# Swapping side chains on a minibinder for an SRPBCC family protein

The target, an SRPBCC family protein from a Gammaproteobacteria bacterium: MQSIRLEQELACPASAVWEIVSDVCRSDWVPMVDAIALDGDVRSFEMAGVGSIQERILEVDHDALRLRYSAISTPANIEHHLATICIVPDGDSCVLQWTTEIAPDQYADTVRGGMQLSIAELRKVLEP

The starting minibinder, 93 residues long: MSDPARLLAEFLEFVQNLLSTIRERPPVNRRQLRRYRQGADFLRQQAERPARQFEREEASEEERREFEEDLEEFYRVAEQVEELLDEFERRFQ

Predicted structure:
Amino acid sequence: MQSIRLEQELACPASAVWEIVSDVCRSDWVPMVDAIALDGDVRSFEMAGVGSIQERILEVDHDALRLRYSAISTPANIEHHLATICIVPDGDSCVLQWTTEIAPDQYADTVRGGMQLSIAELRKVLEP
Amino acid sequence: MSDPARLLAEFLEFVQNLLSTIRERPPVNRRQLRRYRQGADFLRQQAERPARQFEREEASEEERREFEEDLEEFYRVAEQVEELLDEFERRFQ
């Protein structure tokens, strides 16, 4: 098992980022995904180049600005996946902190790549 | 089989599935086209790493030949995906 941690400084208020991240069916910042469907606490989507994915939303904490979720169905043989996104305010700016636990280790670089693409897409959505 | 060889075999399957998906469900607008192209670009980027890792591993001649065959097939299918998407992009103008 590996734990992946990315941090990204964003030149916008934490509330602007959290509005996007906490909307768990919003797909415009999710690479390779056109649409996300939600049923209870499980979101489902097709990811181009990967396949069908289901994720359980474990926590949406509007006070802590923290989202936690886990992949529960993927085309790959994932043994463990747990992701946490925290938005940390810093005046008129903020820091997005994204940690993903992943097993087996062979998928770590691929997961990191997907997280990096998501951050790039998020920055595009945040730009006027 | 080594970790890089297993990953490449999975990426090959993924790019083959992507090609089939695009043929069965062609993009109907630029948003869907963009999402397919993101998938193709992502897979190309991901395939670079196992290729470099495999060069550093001790492998039999047969294992190396099989890896190289999978890598060649991956790029051939990835090129077919790009050509198909380029055709759809022209249709959206």

On the target, the site combines loops around Met32, Asp34, Ala48 and Gly49, the strand residue Val50, and a helical stretch from Gln106 to Glu121. The binder meets it with helices 1 and 2. Every structure and binding effect here is a model prediction, not an experimental finding.

Each step applies a few swaps to the best design so far, the template.

## E10R/F14V

Introducing E10R/F14V is predicted to lower binding sharply. On helix 1, the binder's Glu10 hydrogen-bonds to and packs against the target's Tyr107, which arginine only grazes. Val14 sits closer against the target's Gly49 than phenylalanine did, but that apparently cannot compensate.

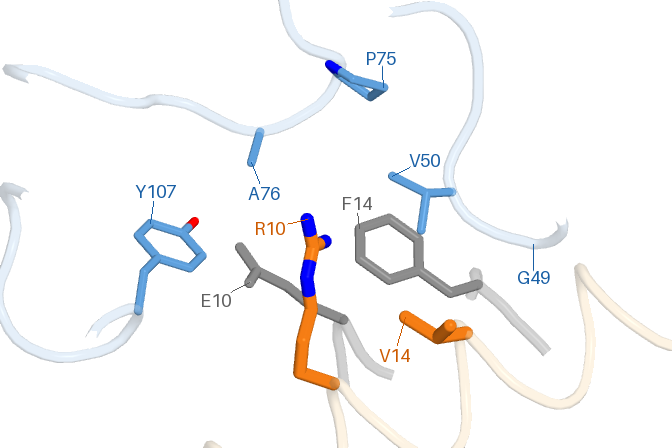
E10R/F14V near the target's Gly49 and Tyr107, with old side chains gray, new ones orange and target residues blue. Only one of the repeated predictions is pictured each time, with dashes for its possible hydrogen bonds; the discussion ignores those that don't recur across predictions.

## F14M/L18I

The F14M/L18I variant is predicted to bind less well. Met14 rests on the target's Gly49, and Ile18 keeps leucine's contacts with Ala48 and Gly49. The losses appear on the binder's helix 2, including Arg35's salt bridge to the target's Glu121, with no obvious link to either swap.

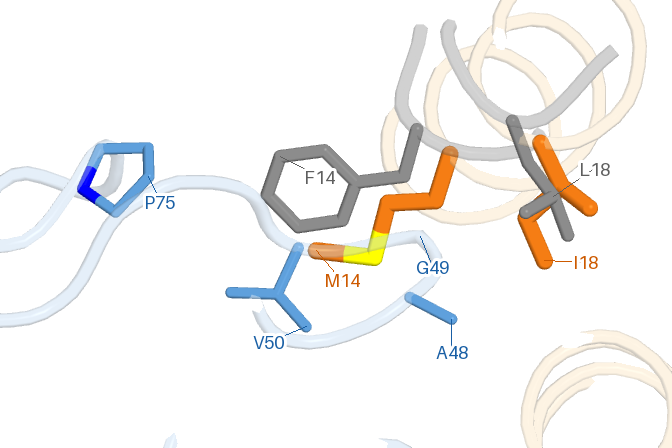
F14M/L18I beside the target's Ala48, Gly49 and Val50.

## D3N/R35P/Q38F

The predicted outcome of D3N/R35P/Q38F is a large loss. The binder's Arg35 donates hydrogen bonds to the target backbone at Ser27, Asp28 and Val33. Proline cannot, and it may also distort helix 2. Phe38 retains glutamine's packing but drops its hydrogen bonds to the target's Met32 and Glu121, while Asn3 merely brushes Gln106.

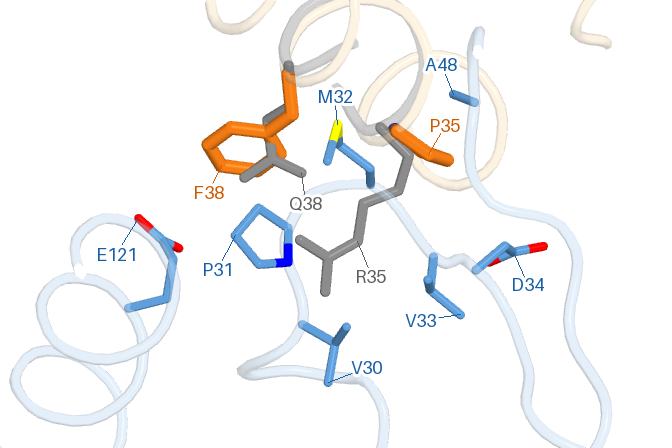
R35P/Q38F at the target's Val30 to Asp34 loop and Glu121.

## R34K/Q38L/F42S

Introducing R34K/Q38L/F42S is expected to weaken binding greatly, and the model cannot place the variant reliably. In the template, Phe42 nestles among the target's Met32, Thr110, Gly113, Gly114 and Leu117, a space serine is probably too small to fill. Leu38 also lacks glutamine's polar tip, though Lys34 keeps the charge that paired with the target's Glu121.

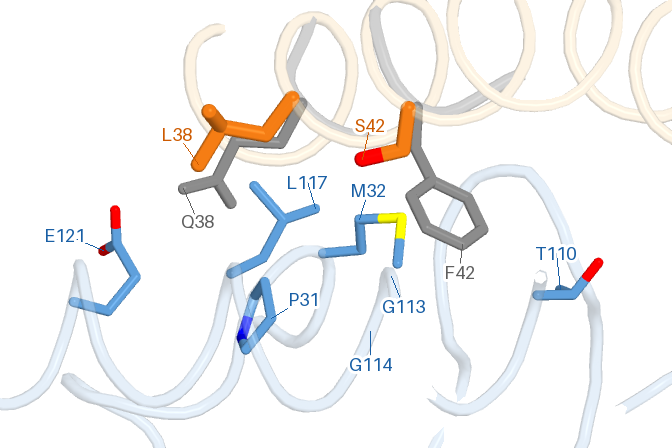
Q38L/F42S laid onto the template's pose, near the target's Met32, Thr110 and Leu117.

## R34Y/G39V/F42Y

R34Y/G39V/F42Y should leave the binder far less able to bind, according to the model, again with no dependable pose. Tyr34 removes the charge facing the target's Glu121, Val39 adds branched bulk near Met32 and Ala48, and Tyr42 brings a hydroxyl into a largely nonpolar pocket. Any of these could be responsible.

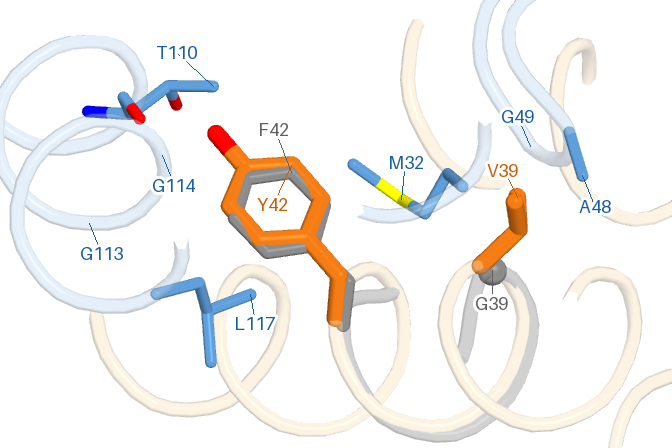
G39V/F42Y laid onto the template's pose, near the target's Met32, Ala48 and Gly114.

## D3A/R6Q/R35K/Q46H

The modelled result of D3A/R6Q/R35K/Q46H is an improvement, making this the new template. Lys35 hydrogen-bonds to the target backbone at Ser27, Val30 and Val33, trading arginine's Asp28 and Glu121 links for Val30. Its compact ammonium group plausibly suits this cluster of carbonyls. His46 gives up a hydrogen bond to the target's Thr110, while Ala3 and Gln6 only skim Gln106. No single swap can claim the gain.

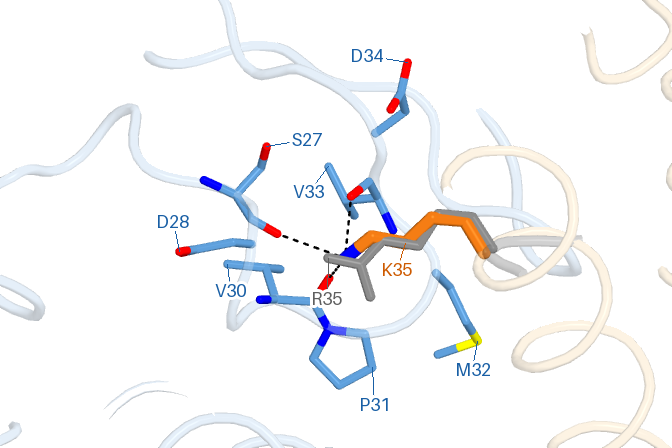
R35K in the target's loop around Ser27, Val30 and Val33.

## E10F/R31E/R49K

Introducing E10F/R31E/R49K lowers predicted binding. Phe10 still leans on the target's Tyr107 but cannot hydrogen-bond to it. The binder's Arg31 had bonded to the target's Ser27 and Asp34, whereas glutamate loses those bonds and brings a like charge toward Asp34. Lys49 preserves the salt bridge to the target's Asp109.

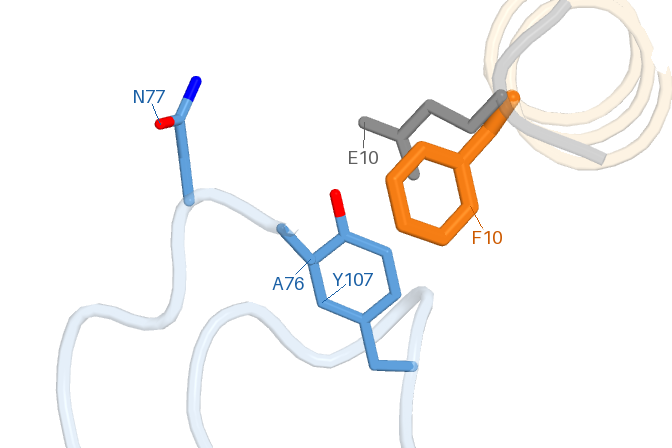
E10F near the target's Ala76, Asn77 and Tyr107.

## L7S/L43Y

The L7S/L43Y variant is predicted to bind about as well as the template, which stays. Tyr43 adds packing on the target's Met32 and a hydrogen bond to the Ala48 backbone. Ser7 loses leucine's hold on the target's Gln106 and Tyr107, and the binder's Glu10 lets go of Tyr107 too. Gains and losses may cancel.

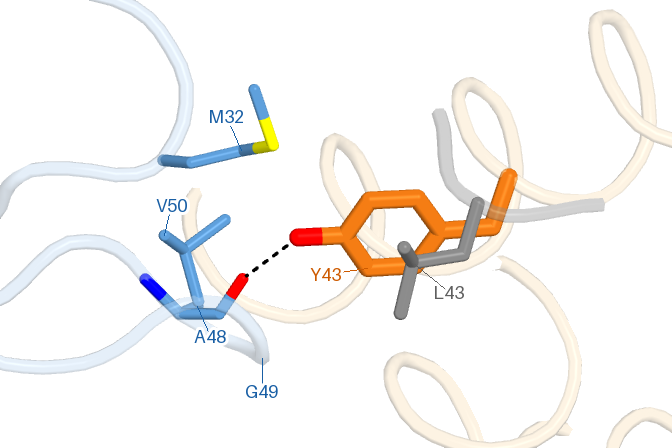
L43Y beside the target's Met32, Ala48, Gly49 and Val50.

## E10V/R31L/F42L

For E10V/R31L/F42L, the computed outcome is a steep loss. Val10 and Leu31 cannot make their predecessors' polar bonds to the target's Tyr107, Ser27 and Asp34. Leu42 stays in the pocket but no longer reaches the target's Gly114, so several anchors seem to loosen together.

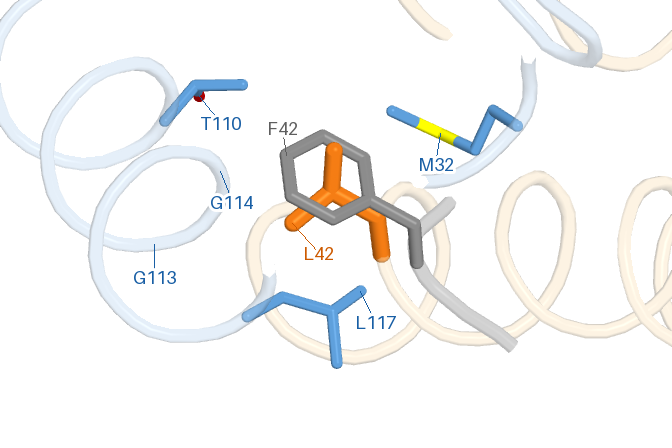
F42L among the target's Met32, Thr110, Gly113 and Gly114.

## P4N/L43F/R49A

Introducing P4N/L43F/R49A is predicted to raise binding, and all three swaps enter the template. Leu43 packed only on the target's Gly49, while phenylalanine also covers Met32 and Val50, a likely benefit of its broad ring. The binder's Asn17 gains a hydrogen bond to the Gly49 backbone. Position 4 makes no steady contact either way, and Ala49 gives up the salt bridge to the target's Asp109, which looks dispensable.

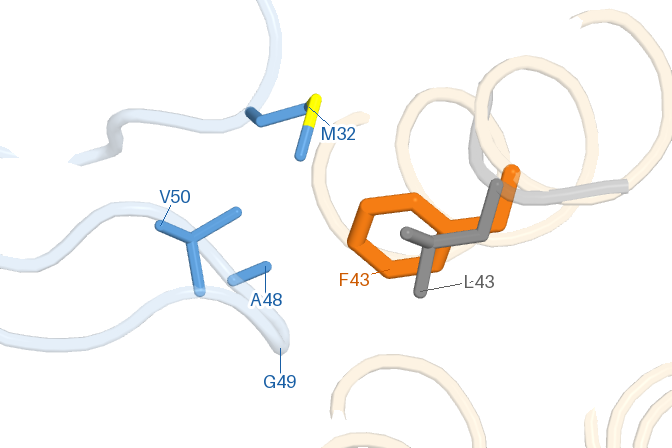
L43F next to the target's Met32, Gly49 and Val50.

## F11K/Y36F/F42L

The F11K/Y36F/F42L variant is expected to be a poorer binder. Lys11 gains a hydrogen bond to the target's Thr110, and Phe36 rests on Ala48 as tyrosine did. Leu42, however, keeps only the target's Gly113, suggesting that leucine underfills the pocket. The binder's Glu10 also loses its bond to Tyr107.

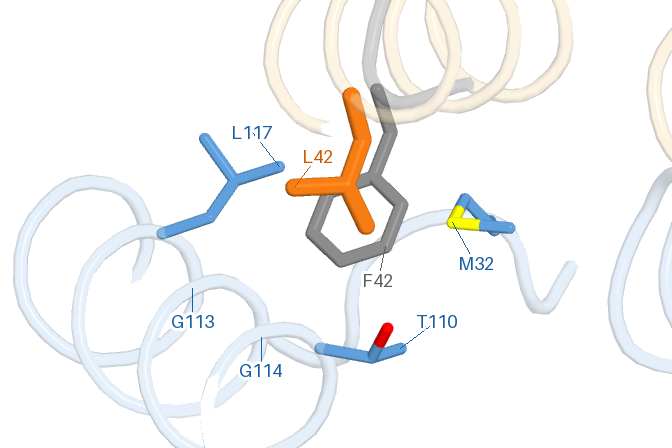
F42L near the target's Met32, Gly113 and Leu117.

## F11A/R34D

The predicted effect of F11A/R34D is a loss. The binder's Arg34 forms a salt bridge with the target's Glu121, despite the like charge of Lys124 nearby, and aspartate makes no lasting contact. Ala11 gives up only a faint touch on the target's Thr110, though losing the ring could also affect the binder's own packing.

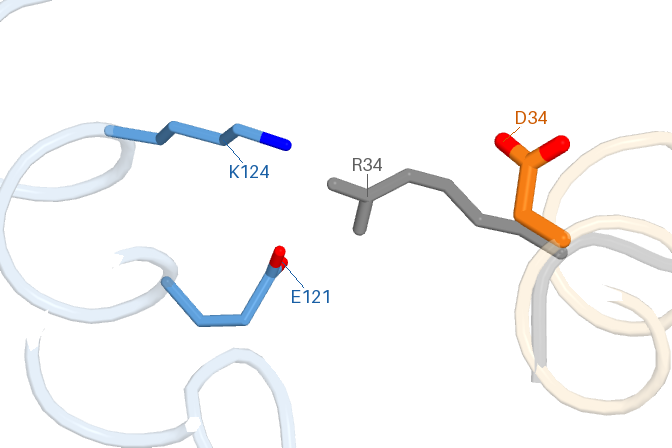
R34D near the target's Glu121 and Lys124.

## E10K/Q38S

Introducing E10K/Q38S reduces modelled binding. Lys10 leaves the target's Tyr107, and Ser38 seems too short to keep glutamine's packing on Pro31 and hydrogen bond to the Met32 backbone. The binder's Arg31 also loses its bonds to the target's Ser27 and Asp34.

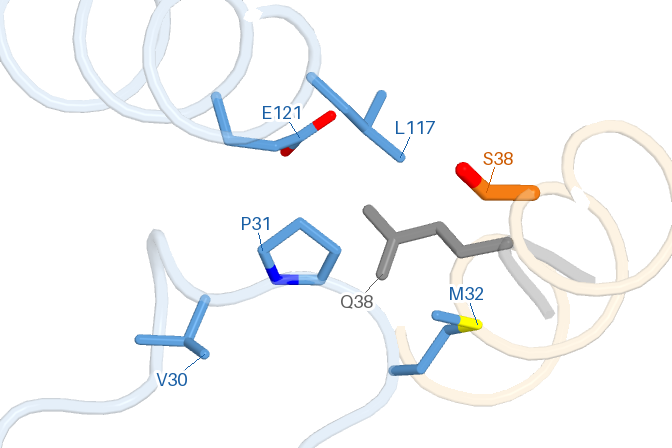
E10K/Q38S's position 38 swap, Q38S, near the target's Pro31, Met32 and Leu117.

## F14N/G39A

F14N/G39A is predicted to leave the binder better able to bind, and it becomes the template. Phe14 lay against the target's Gly49 and Val50. Asparagine keeps the Gly49 contact and hydrogen-bonds to its backbone, taking over from the binder's Asn17. Ala39 packs on the target's Met32 and Ala48, where glycine hardly touched, and may also steady helix 2. Either swap or both could contribute.

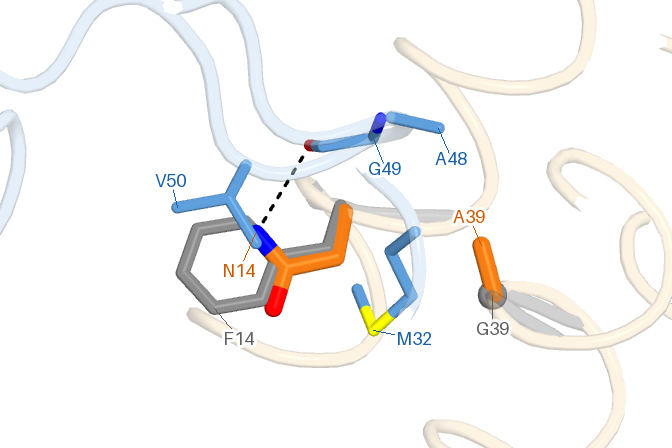
F14N/G39A around the target's Met32, Ala48 and Gly49.

## A3M/E10R/L18M/F43L

The computed outcome of A3M/E10R/L18M/F43L is a major loss. Arg10 abandons the target's Tyr107, Met18 slips off Ala48, and Leu43 keeps Gly49 but gives up Met32 and Val50. Met3 simply maintains alanine's contact with the target's Gln106, so the other swaps are likelier causes.

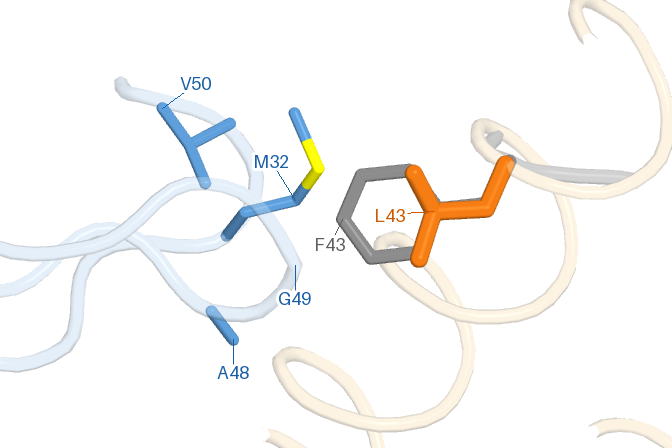
F43L beside the target's Met32, Gly49 and Val50.

## L18K/K35Q/A39T/F42H

Introducing L18K/K35Q/A39T/F42H is predicted to cut binding severely, and no trustworthy pose emerges. Gln35 removes the charge facing the target's loop carbonyls, and Thr39 may crowd its Met32 and Ala48. Lys18 and His42 put polar groups where nonpolar side chains had packed. Their individual effects cannot be separated.

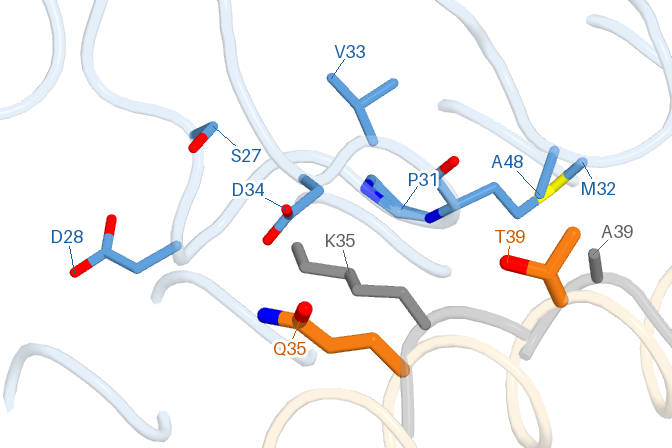
K35Q/A39T laid onto the template's pose, near the target's Ser27, Met32 and Ala48.

## E13D/Q32M/A39S/F43H

The E13D/Q32M/A39S/F43H variant is expected to bind about equally well, so the template stays. Ser39 keeps alanine's packing and adds a hydrogen bond to the target's Ala48 backbone. That may offset His43's much lighter contact and the bond to the target's Asp34 lost with Q32M. Asp13 gives up only a glancing touch on the target's Gly49.

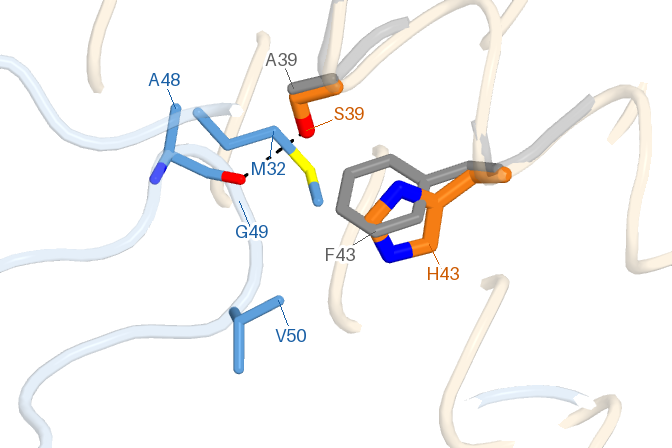
A39S/F43H near the target's Met32, Ala48 and Val50.

## The final design

The best design carries D3A/P4N/R6Q/F14N/R35K/G39A/L43F/Q46H/R49A. It is predicted to bind far better than the start, with a confidently modelled interface.

Its sequence: MSANAQLLAEFLENVQNLLSTIRERPPVNRRQLRKYRQAADFFRQHAEAPARQFEREEASEEERREFEEDLEEFYRVAEQVEELLDEFERRFQ

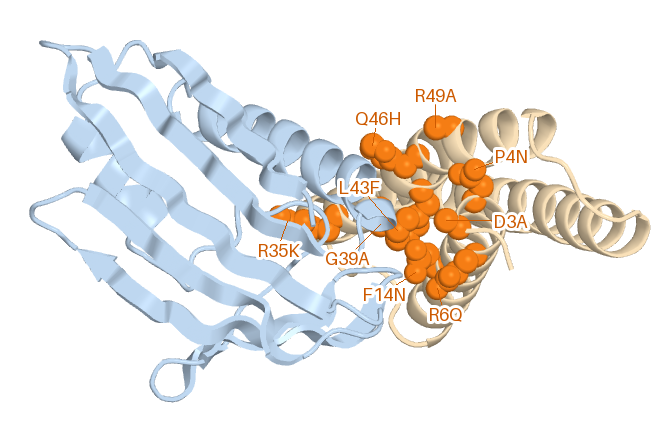
The final complex, target pale blue and binder pale orange, with side chains that differ from the start as orange spheres.

## What this target wants

Because the swaps came in groups, these preferences are inferences. On the binder's helix 2, the predictions favor Phe42 against the target's Met32 and the glycines at 113 and 114, with Phe43 spanning Met32, Gly49 and Val50. Position 39 suits a small side chain, alanine or serine. Lys35 and Gln38 supply hydrogen bonds to the target's loop backbone, while Arg31 and Arg34 complement its acidic Asp34 and Glu121.

On helix 1, they favor Glu10 for the target's Tyr107, Asn14 for the Gly49 backbone, and leucines at 7 and 18 for packing. The salt bridge from binder position 49 appears optional.

The predictions argue against replacing the binder's Phe42 or Glu10, putting acids at 31 or 34, removing the positive charge at 35, and placing nonpolar or short side chains at 38. Branched residues at 39 are also suspect, though they were only tried alongside changes to Phe42.